The target is a protein from Pseudomonadota that contains a spore coat protein U/FanG domain. Its binding site is built largely from loops, together with several strand residues, and combines exposed backbone and an acidic side chain with a small hydrophobic patch. The binder is a nanobody (VHH) of 123 residues, numbered sequentially along its chain rather than by an antibody convention. None of the designs has been made or assayed, so every structure and outcome below is computed.

Target sequence: MKFPSKFLFPAALMALHGVAGSATATDTLLVTATVSAACVVSTSPVAFGVYNPTAGTVLDGTGTVSVTCTNGTSYSVALDGGGQADVAARAMSNVPDLLTYQLYSDAARTTVWGTTGGELVSDTGTGVQVDHTVYGRVAASQNVAVGSYTDTVNVTVTYN

Starting nanobody sequence: EVQLLESGGGEVQPGGSLRLSCAASGFTVSKSYMSWYRQAPGKQREWVSTINGKGYIYYAESVKGRFTISRDNAKNTLYLQMSSLRAEDTAVYYCAKYVVKFEAGKPDIKYYWGQGTLVTVKP

The two are predicted to dock like this:
């Protein structure tokens, strides 16, 4: 006795084809982004004000290096030697006259802020601005001409 | 040690040209704050020109447009090219180097001078 196989296959296929309702098909869309390491830097000046070479006292001042790096980005900050191109011998100029000064990374003014090794200031980005104070000192009793003295120090932030 | 040796002075007619040289040893000229000065007979030493450690150049108003400071890093030498020379440019010319020394924990600024080279512009 043969089974009626012709009624099972056509009816199942035709039911999917003949439904006047809705059907859905789905897949997934991968959406990606990469957050890169990025840093920006800004500064406020070290303004010593009035220097009296006859007072016999040092003149201290402060400024700021403001760094914004992506959260988790390690960085270092270098201050160059200014117009002298020598970190050990920084001087402001009123050409041809020179007034020595130094820049430090600590409030006690013991660590010169420079370009190499332990002279660097290192930190890790937080995604927001971090302020690093620049501690400046003009040595006492420099016999220099009256006038306005300036120096320009290049700031470099190196990050990976 | 820092040493400076000027050369290239001599006699010249008005409107003439000379090039002064300052051969340096004990430091690198290419990154140094260096100056030319001059001293006329019976006058104070006066500033002529400066080149700083970053290569920025400055001139006294009396020489601007007539004198050119330059340096040759390979020869470790500072130059002063003088042109359109006048009688008032007659002087002994000196090159100078700024040096910071620390003595007893205090910075002390010293200028090293050469012996000078005489420039005479005939009347």
């Amino acid at each position: 006795m043969k089974f009626p196989s012709k009624f099972l296959f056509p009816a199942a296929l035709m039911a999917l084809h003949g439904v006047a309702g809705s059907a859905t098909a789905t897949d997934t869309l991968l959406v990606t982004a990469t957050v890169s390491a990025a840093c920006v830097v800004s500064t406020s000046p070290v303004a010593f004000g009035v220097y009296n070479p006859t007072a016999g006292t040092v003149l201290d001042g402060t400024g700021t290096v403001s760094v914004t790096c992506t959260n988790g980005t390690s960085y270092s900050v270098a201050l160059d030697g200014g117009g002298q191109a020598d970190v050990a011998a920084r001087a402001m100029s009123n050409v041809p006259d020179l007034l020595t000064y130094q820049l430090y990374s600590d409030a006690a003014r013991t660590t010169v802020w420079g370009t190499t090794g332990g002279e660097l200031v290192s930190d890790t980005g937080t995604g927001v601005q971090v302020d690093h104070t620049v501690y400046g000192r003009v040595a006492a009793s420099q016999n220099v001409a009256v006038g306005s003295y300036t120096d320009t120090v290049n700031v470099t932030v190196t990050y990976n | 040690e820092v040493q400076l040796l000027e050369s290239g002075g001599g006699e010249v007619q008005p409107g003439g040209s000379l090039r002064l040289s300052c051969a340096a040893s004990g430091f690198t000229v290419s990154k140094s704050y260096m100056s030319w000065y001059r001293q006329a007979p019976g006058k104070q030493r006066e500033w002529v020109s400066t080149i700083n450690g970053k290569g920025y150049i400055y001139y006294a108003e009396s020489v601007k447009g007539r004198f050119t400071i330059s340096r040759d890093n390979a020869k470790n030498t500072l130059y002063l090219q003088m042109s359109s020379l006048r009688a008032e440019d007659t002087a002994v010319y000196y090159c100078a180097k700024y040096v910071v020394k620390f003595e007893a924990g205090k910075p002390d600024i010293k200028y090293y001078w050469g012996q000078g080279t005489l420039v005479t512009v005939k009347p």

In the starting model, the nanobody's CDR2 lies against the target loop that runs from D80 to A85. Binder residues W47, T50 and Y58 gather around target V95, while Y33 of CDR1 reaches target Q84 and L98. CDR3 covers target A89, L98, T100 and A139. Each round applies substitutions to the best design so far, the incumbent, and is judged against it.

## Round 1: Y58F

The CDR2 substitution Y58F leaves the ranking essentially unchanged, and the starting design remains the incumbent. Phenylalanine rests against target V95 as tyrosine does, which suggests that the hydroxyl adds little to this hydrophobic contact. Binder Y111 gains a hydrogen bond to the backbone of target P96, without evident benefit.

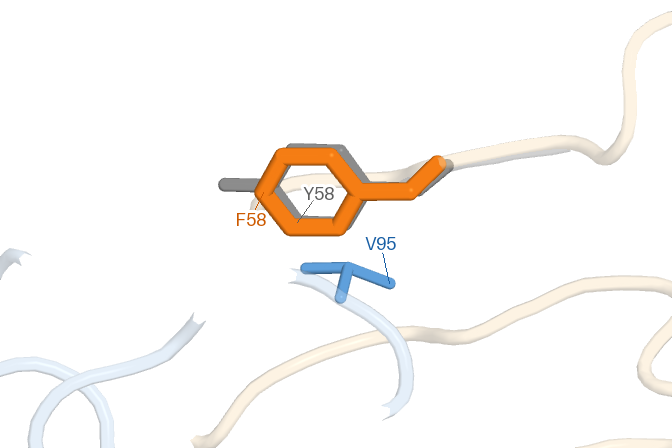
Y58F beside target V95, with the old side chain in gray, the new one in orange and the target in blue. These views use one predicted model apiece and draw its polar contacts as dashes; some don't hold up in repeat predictions, and the text doesn't count them.

## Round 2: K31N and K54N

With K31N in CDR1 and K54N in CDR2, predicted affinity falls. Position 31 only grazes target Q84 and A85 with either residue. K54, however, forms a salt bridge with target D80, lies against G82 and hydrogen bonds to the backbone of T152, and the shorter, neutral asparagine trades all this for a hydrogen bond to the G82 backbone. The lost charge pair is the likelier cause, although the substitutions are not separated.

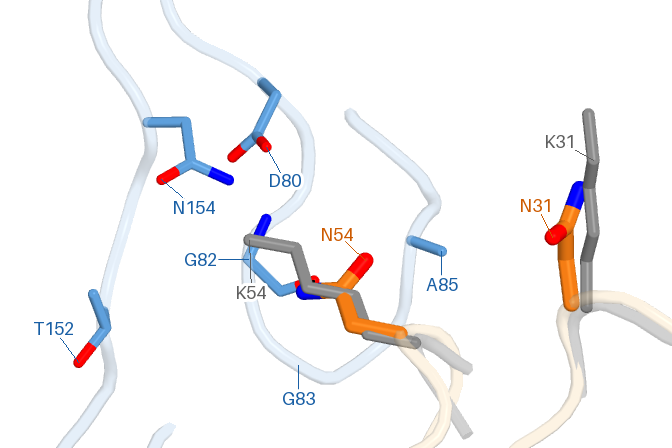
K54N and K31N, with target D80, G82, A85 and T152 among the residues drawn.

## Round 3: Y33R and G53Q

Combining Y33R in CDR1 with G53Q in CDR2 is computed to be strongly unfavorable. In the incumbent, Y33 lies against target Q84 and L98, and G53 makes a backbone-to-backbone hydrogen bond with target G83. The variant cannot be placed reliably on the target, so its contacts are unknown. A charge near the leucine or a side chain crowding the backbone contact could each be responsible.

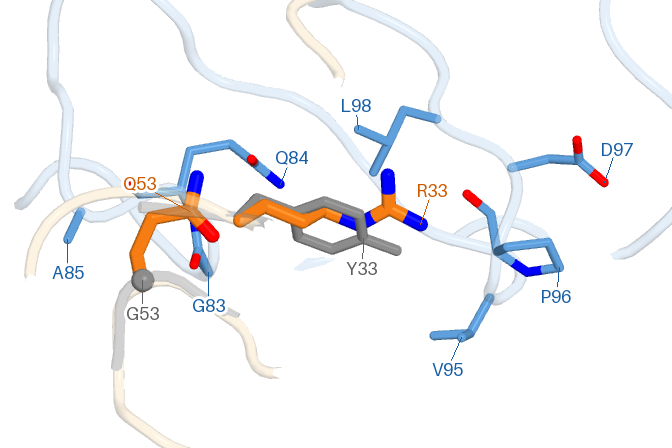
Y33R and G53Q, laid onto the earlier design's pose near target G83, Q84, P96 and L98.

## Round 4: F102I and I109V

The CDR3 pair F102I and I109V ranks higher and becomes the incumbent. F102 merely brushes target A88, and isoleucine finds no persistent partner in this model. At position 109, the smaller valine loosens the contact with target T100. These contacts do not explain the gain, and neither substitution can be credited alone.

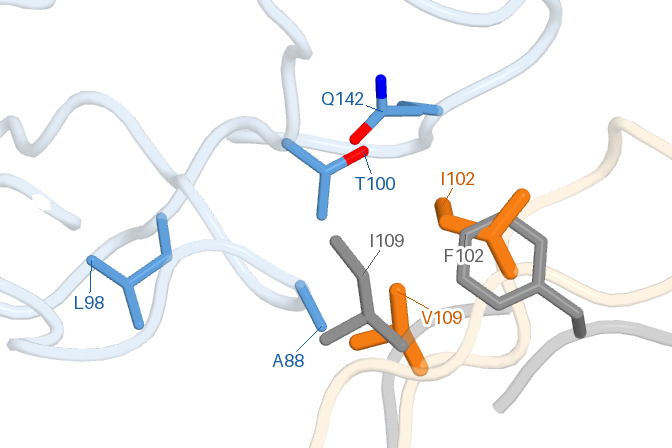
I109V and F102I, shown with target A88, L98, T100 and Q142.

## Round 5: Y58I and Y111F

Y58I in CDR2, together with Y111F in CDR3, is expected to hurt badly. Beforehand, Y58 sits against target V95 and Y111 has only a glancing contact with target P96; afterwards, the model gives no dependable binding orientation. Since phenylalanine is tolerated at position 58, a flat ring may fit there better than a branched side chain, but Y111F cannot be excluded as a cause.

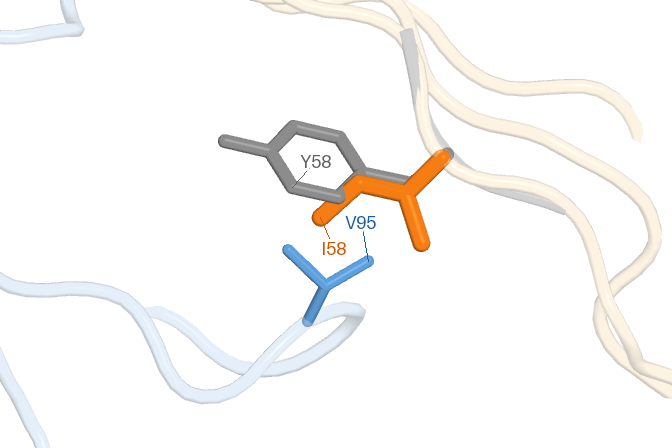
Y58I next to target V95.

## Round 6: K31Y and K54Y

Predicted affinity falls sharply with K31Y and K54Y. Residue 31 stays at the fringe of target Q84 and A85. Y54 hydrogen bonds to target D80 and the T152 backbone, and spreads its ring across G82, G83, T152 and N154. Its footprint is broader than that of lysine, but it cannot form a salt bridge, so added surface appears to be a poor replacement for complementary charge.

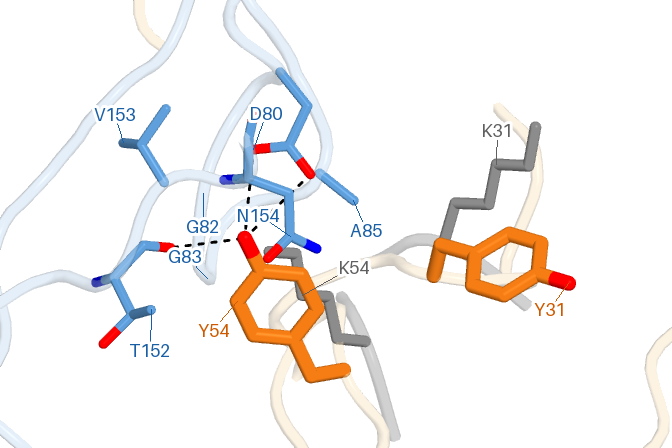
K54Y and K31Y, shown with target residues including D80, G82, G83, A85, T152 and N154.

## Round 7: K54G and K101R

The variant carrying K54G and the CDR3 substitution K101R ranks far lower. Glycine removes the side chain that reaches target D80, G82 and T152, whereas K101 has no lasting target contact to lose. No trustworthy pose emerges for the variant, so suspicion falls on K54G only through the old contacts and the earlier rounds.

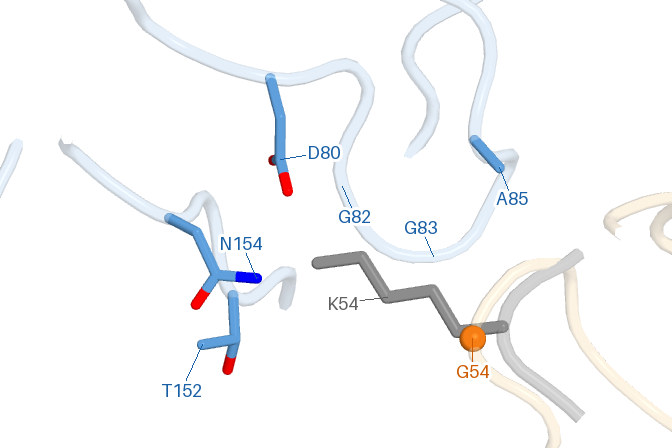
K54G in the neighborhood of target D80, G82 and T152.

## Round 8: Y111K

On its own, Y111K near the end of CDR3 is computed to be favorable, and it is carried forward. The tyrosine only skims target P96, and lysine makes no consistent contact at all. Elsewhere, binder K31 settles against target A85 and binder P107 against target T100. The gain belongs to this substitution but seems indirect, perhaps arising from a small shift in how the loops sit.

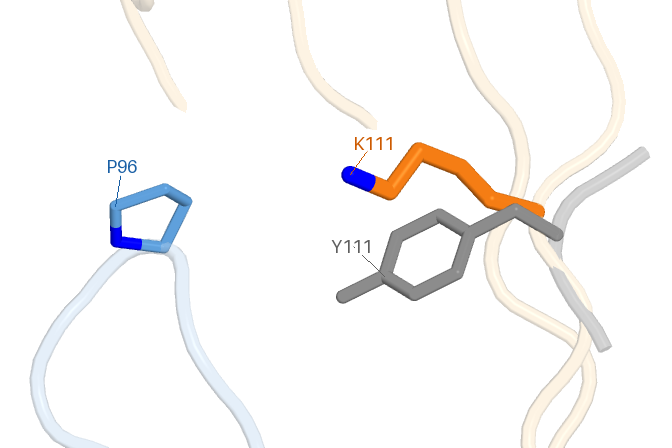
Y111K near target P96.

## Round 9: K54L

The single substitution K54L lowers predicted affinity. Leucine lies against target G82 and G83, but it loses both the salt bridge to D80 and the hydrogen bond to the T152 backbone. This round isolates position 54 and supports the inference that the lysine's charged tip matters, since a hydrocarbon side chain does not stand in for it.

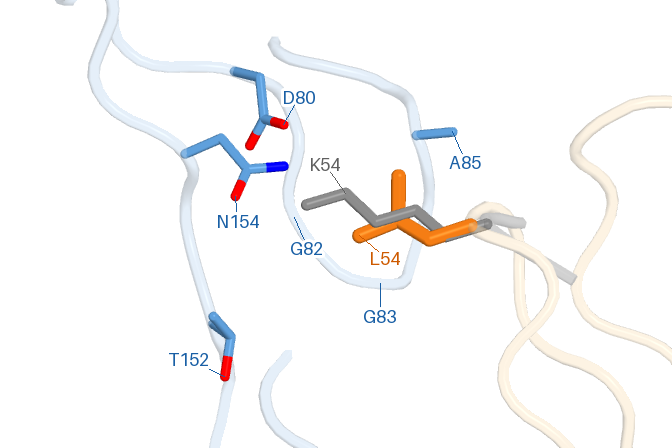
K54L, shown with target residues including D80, G82, G83 and T152.

## Round 10: K54L and G105D

Pairing K54L with G105D in CDR3 also ranks below the incumbent. Leucine again keeps only nonpolar contact with target G82 and G83, while position 105 hardly reaches target A139 as either glycine or aspartate. In this setting, G105D does not make up for the missing lysine.

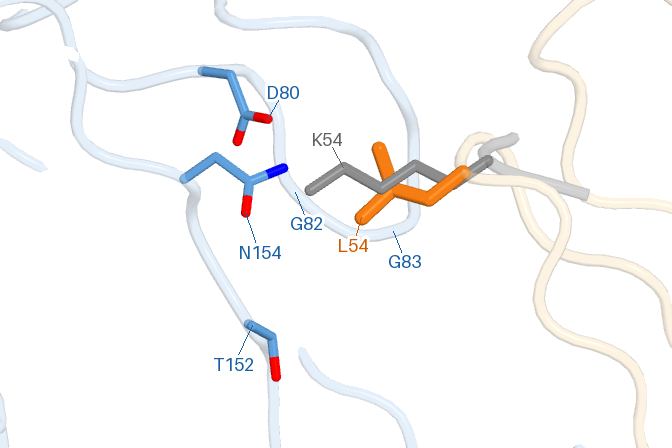
K54L facing target D80, G82, G83, T152 and N154.

## Round 11: G53V and Y58R

G53V and Y58R, both in CDR2, are together expected to hurt. V53 touches target Q84 but gives up the backbone hydrogen bond to G83, while R58 still lies along target V95. Binder K54 gains a hydrogen bond to the target G82 backbone, yet binder K31, Y33 and N52 lose their packing against A85, Q84 and G83, respectively. This pattern suggests that a side chain at position 53 pushes the loops apart, though arginine may also contribute.

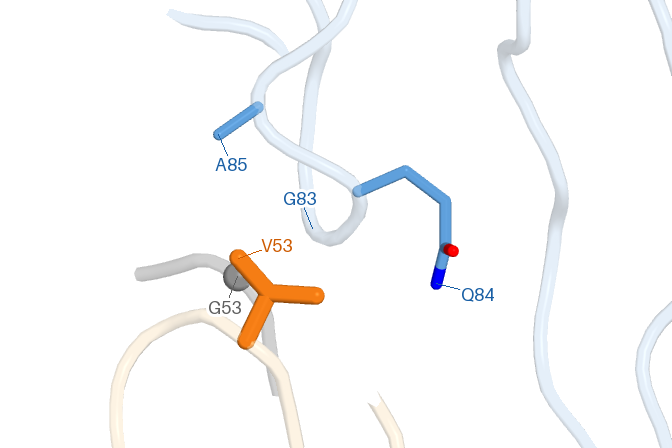
G53V alongside target G83, Q84 and A85.

## Round 12: Y33L and I102V

Introducing Y33L and I102V is computed to be unfavorable. In the current incumbent, Y33 also hydrogen bonds to the backbone of target P96, and I102 now rests on target T100. Leucine preserves the packing against Q84 and L98 but has no hydroxyl for that bond, and the shorter V102 loses steady contact. Binder K31 and T50 also part from target A85 and V95. Either substitution could account for the decline.

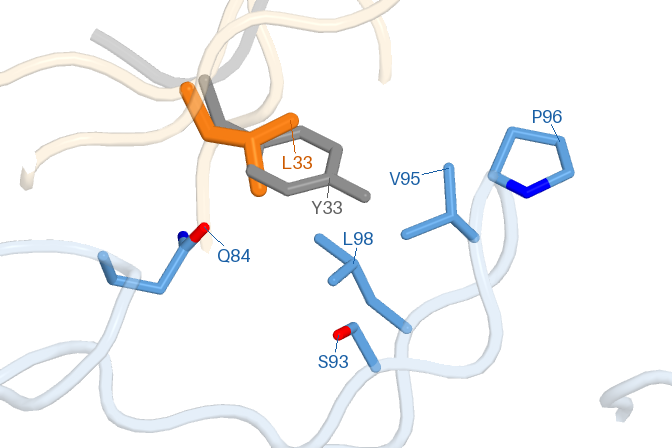
Y33L among target Q84, S93, V95, P96 and L98.

## Round 13: Y98T and P107V

A large drop in predicted affinity follows the CDR3 substitutions Y98T and P107V. T98 still meets target L98, and V107 retains target T100 while losing the proline's contacts with A139 and Q142. Binder Y33 gains a hydrogen bond to target S93, and binder K31 leaves A85. These changes do not readily explain so large an effect; the Y98 ring may provide bulk or loop support that threonine cannot.

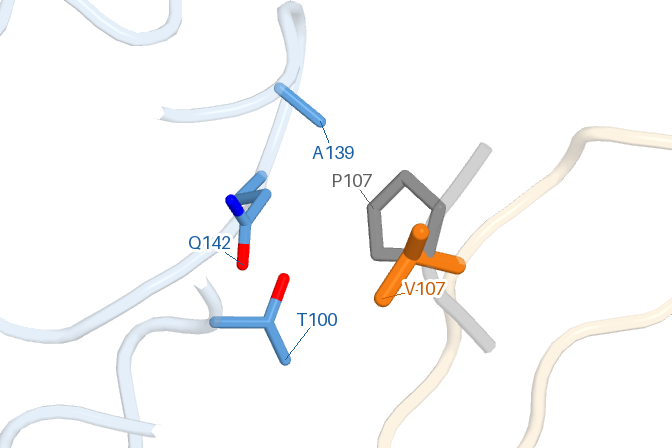
P107V near target T100, A139 and Q142.

## Round 14: I102T and P107A

I102T with P107A ranks about level with the incumbent and is not adopted. T102 loses contact with target T100, A107 keeps T100 but no longer reaches A139 or Q142, and binder K31 again leaves target A85. These lost contacts therefore look dispensable, which points toward Y98T, or the branched shape of V107, as the problem in the previous round.

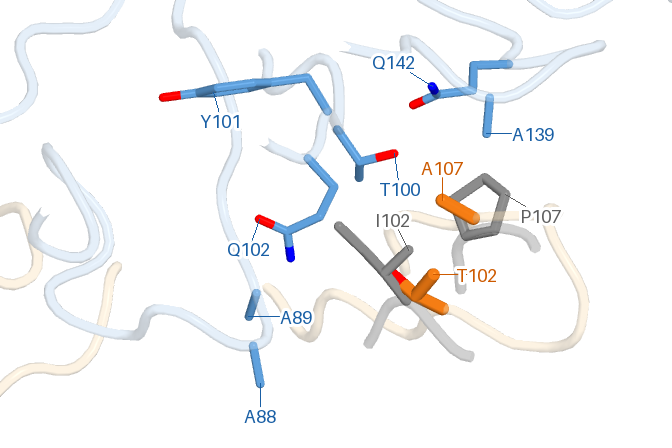
P107A and I102T, with target A89, T100, A139 and Q142 among the residues drawn.

## Round 15: G105D and P107S

Predicted affinity rises with G105D and P107S, and this variant becomes the incumbent. Serine gives up target A139 and Q142 but stays against T100 and adds a hydrogen bond to it, a natural pairing of small hydroxyl-bearing residues. D105 now lies against target V58, and binder I102 gains contact with target R90. The hydrogen bond is a plausible source of the gain, but neither substitution is tested alone.

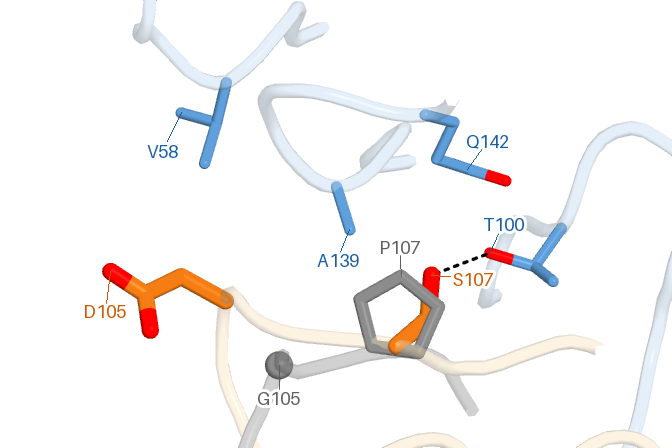
P107S and G105D, shown with target V58, T100, A139 and Q142.

## Round 16: N52D and S107P

N52D in CDR2, combined with the reversion S107P, ranks lower. Proline recovers target A139 and Q142 at the cost of the hydrogen bond to T100, and binder Y33 loses its bond to the target P96 backbone. D52 still touches target G83, but brings a negative charge to a loop that already carries D80. The result fits a useful role for S107 without proving it.

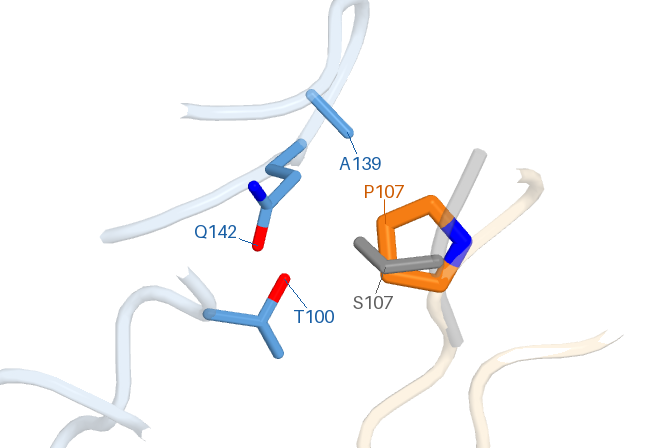
S107P beside target T100, A139 and Q142.

## Round 17: K31M

K31M is computed to be about neutral, so the incumbent keeps its lysine. Methionine leans on target A85 just as lysine does. Unlike position 54, this position apparently has no need for a positive charge.

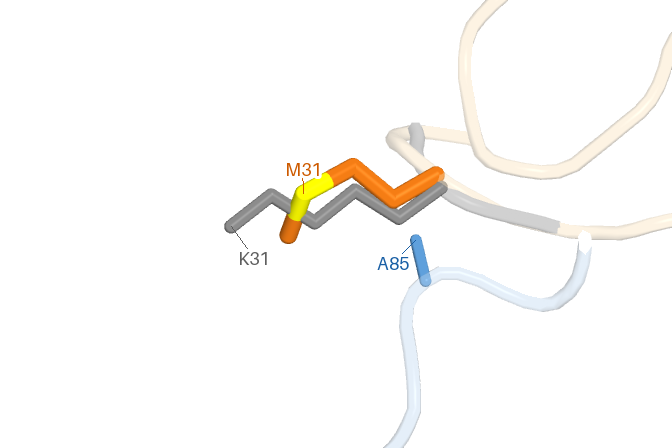
K31M next to target A85.

## Round 18: G53N and V100A

G53N in CDR2 and V100A in CDR3 are expected to hurt severely. N53 contacts target Q84 and hydrogen bonds to its backbone, but the backbone bond to G83 is lost. Binder N52 also leaves G83, while binder K54 moves onto it and loses its bond to target T152. Meanwhile, alanine scarcely reaches target A89 and T100, against which V100 fits closely. A displaced CDR2 and thinner CDR3 packing may both contribute.

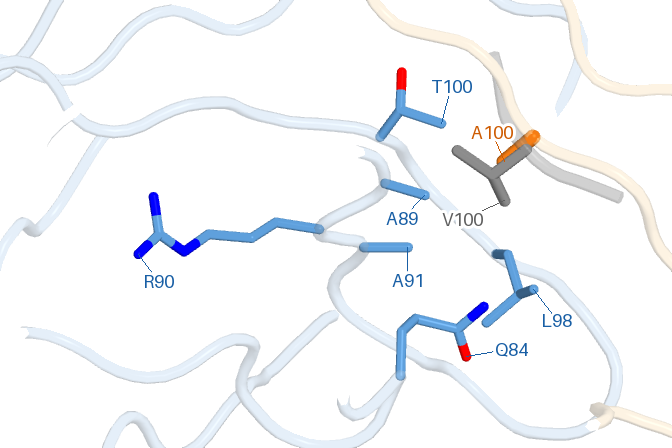
V100A, shown with target residues including A89, L98 and T100.

## The final design and what the predictions favor

The best design overall is the incumbent from round 15. It carries F102I, G105D, P107S, I109V and Y111K, all in CDR3, ranks far higher than the starting design and has a confidently predicted interface.

Final nanobody sequence: EVQLLESGGGEVQPGGSLRLSCAASGFTVSKSYMSWYRQAPGKQREWVSTINGKGYIYYAESVKGRFTISRDNAKNTLYLQMSSLRAEDTAVYYCAKYVVKIEADKSDVKKYWGQGTLVTVKP

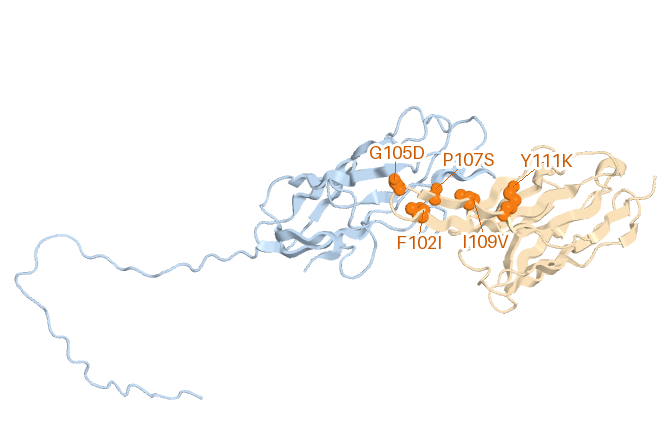
The whole final complex, with the target in pale blue, the binder in pale orange and the side chains that differ from the start as orange spheres.

The predictions favor a CDR2 that matches the target loop in both charge and shape. Binder position 54 is best served by lysine, which pairs with target D80 and reaches the T152 backbone; every variant with a neutral residue there ranks lower. Glycine at position 53 appears to allow the close backbone approach to target G83, with N52 packed alongside.

Over the hydrophobic patch at target V95, P96 and L98, the preferred surface is mostly aromatic, formed by binder Y33, Y37, W47, Y58 and Y98 together with T50. Y33 also hydrogen bonds to the P96 backbone, whereas position 58 does about as well with phenylalanine. In CDR3, the favored design places aliphatic V100 and I102 against target A89 and T100, V109 against L98 and D105 against V58, while a small polar S107 hydrogen bonds to T100. Lysine is preferred to tyrosine at binder position 111 despite making no steady contact, and position 31 accepts methionine.

The changes to avoid are removing the positive charge at binder position 54, adding a side chain at 53, losing the rings at 33, 58 or 98, and shrinking V100. Only the first is supported by an isolated substitution; the others are inferred from paired changes and are correspondingly less certain.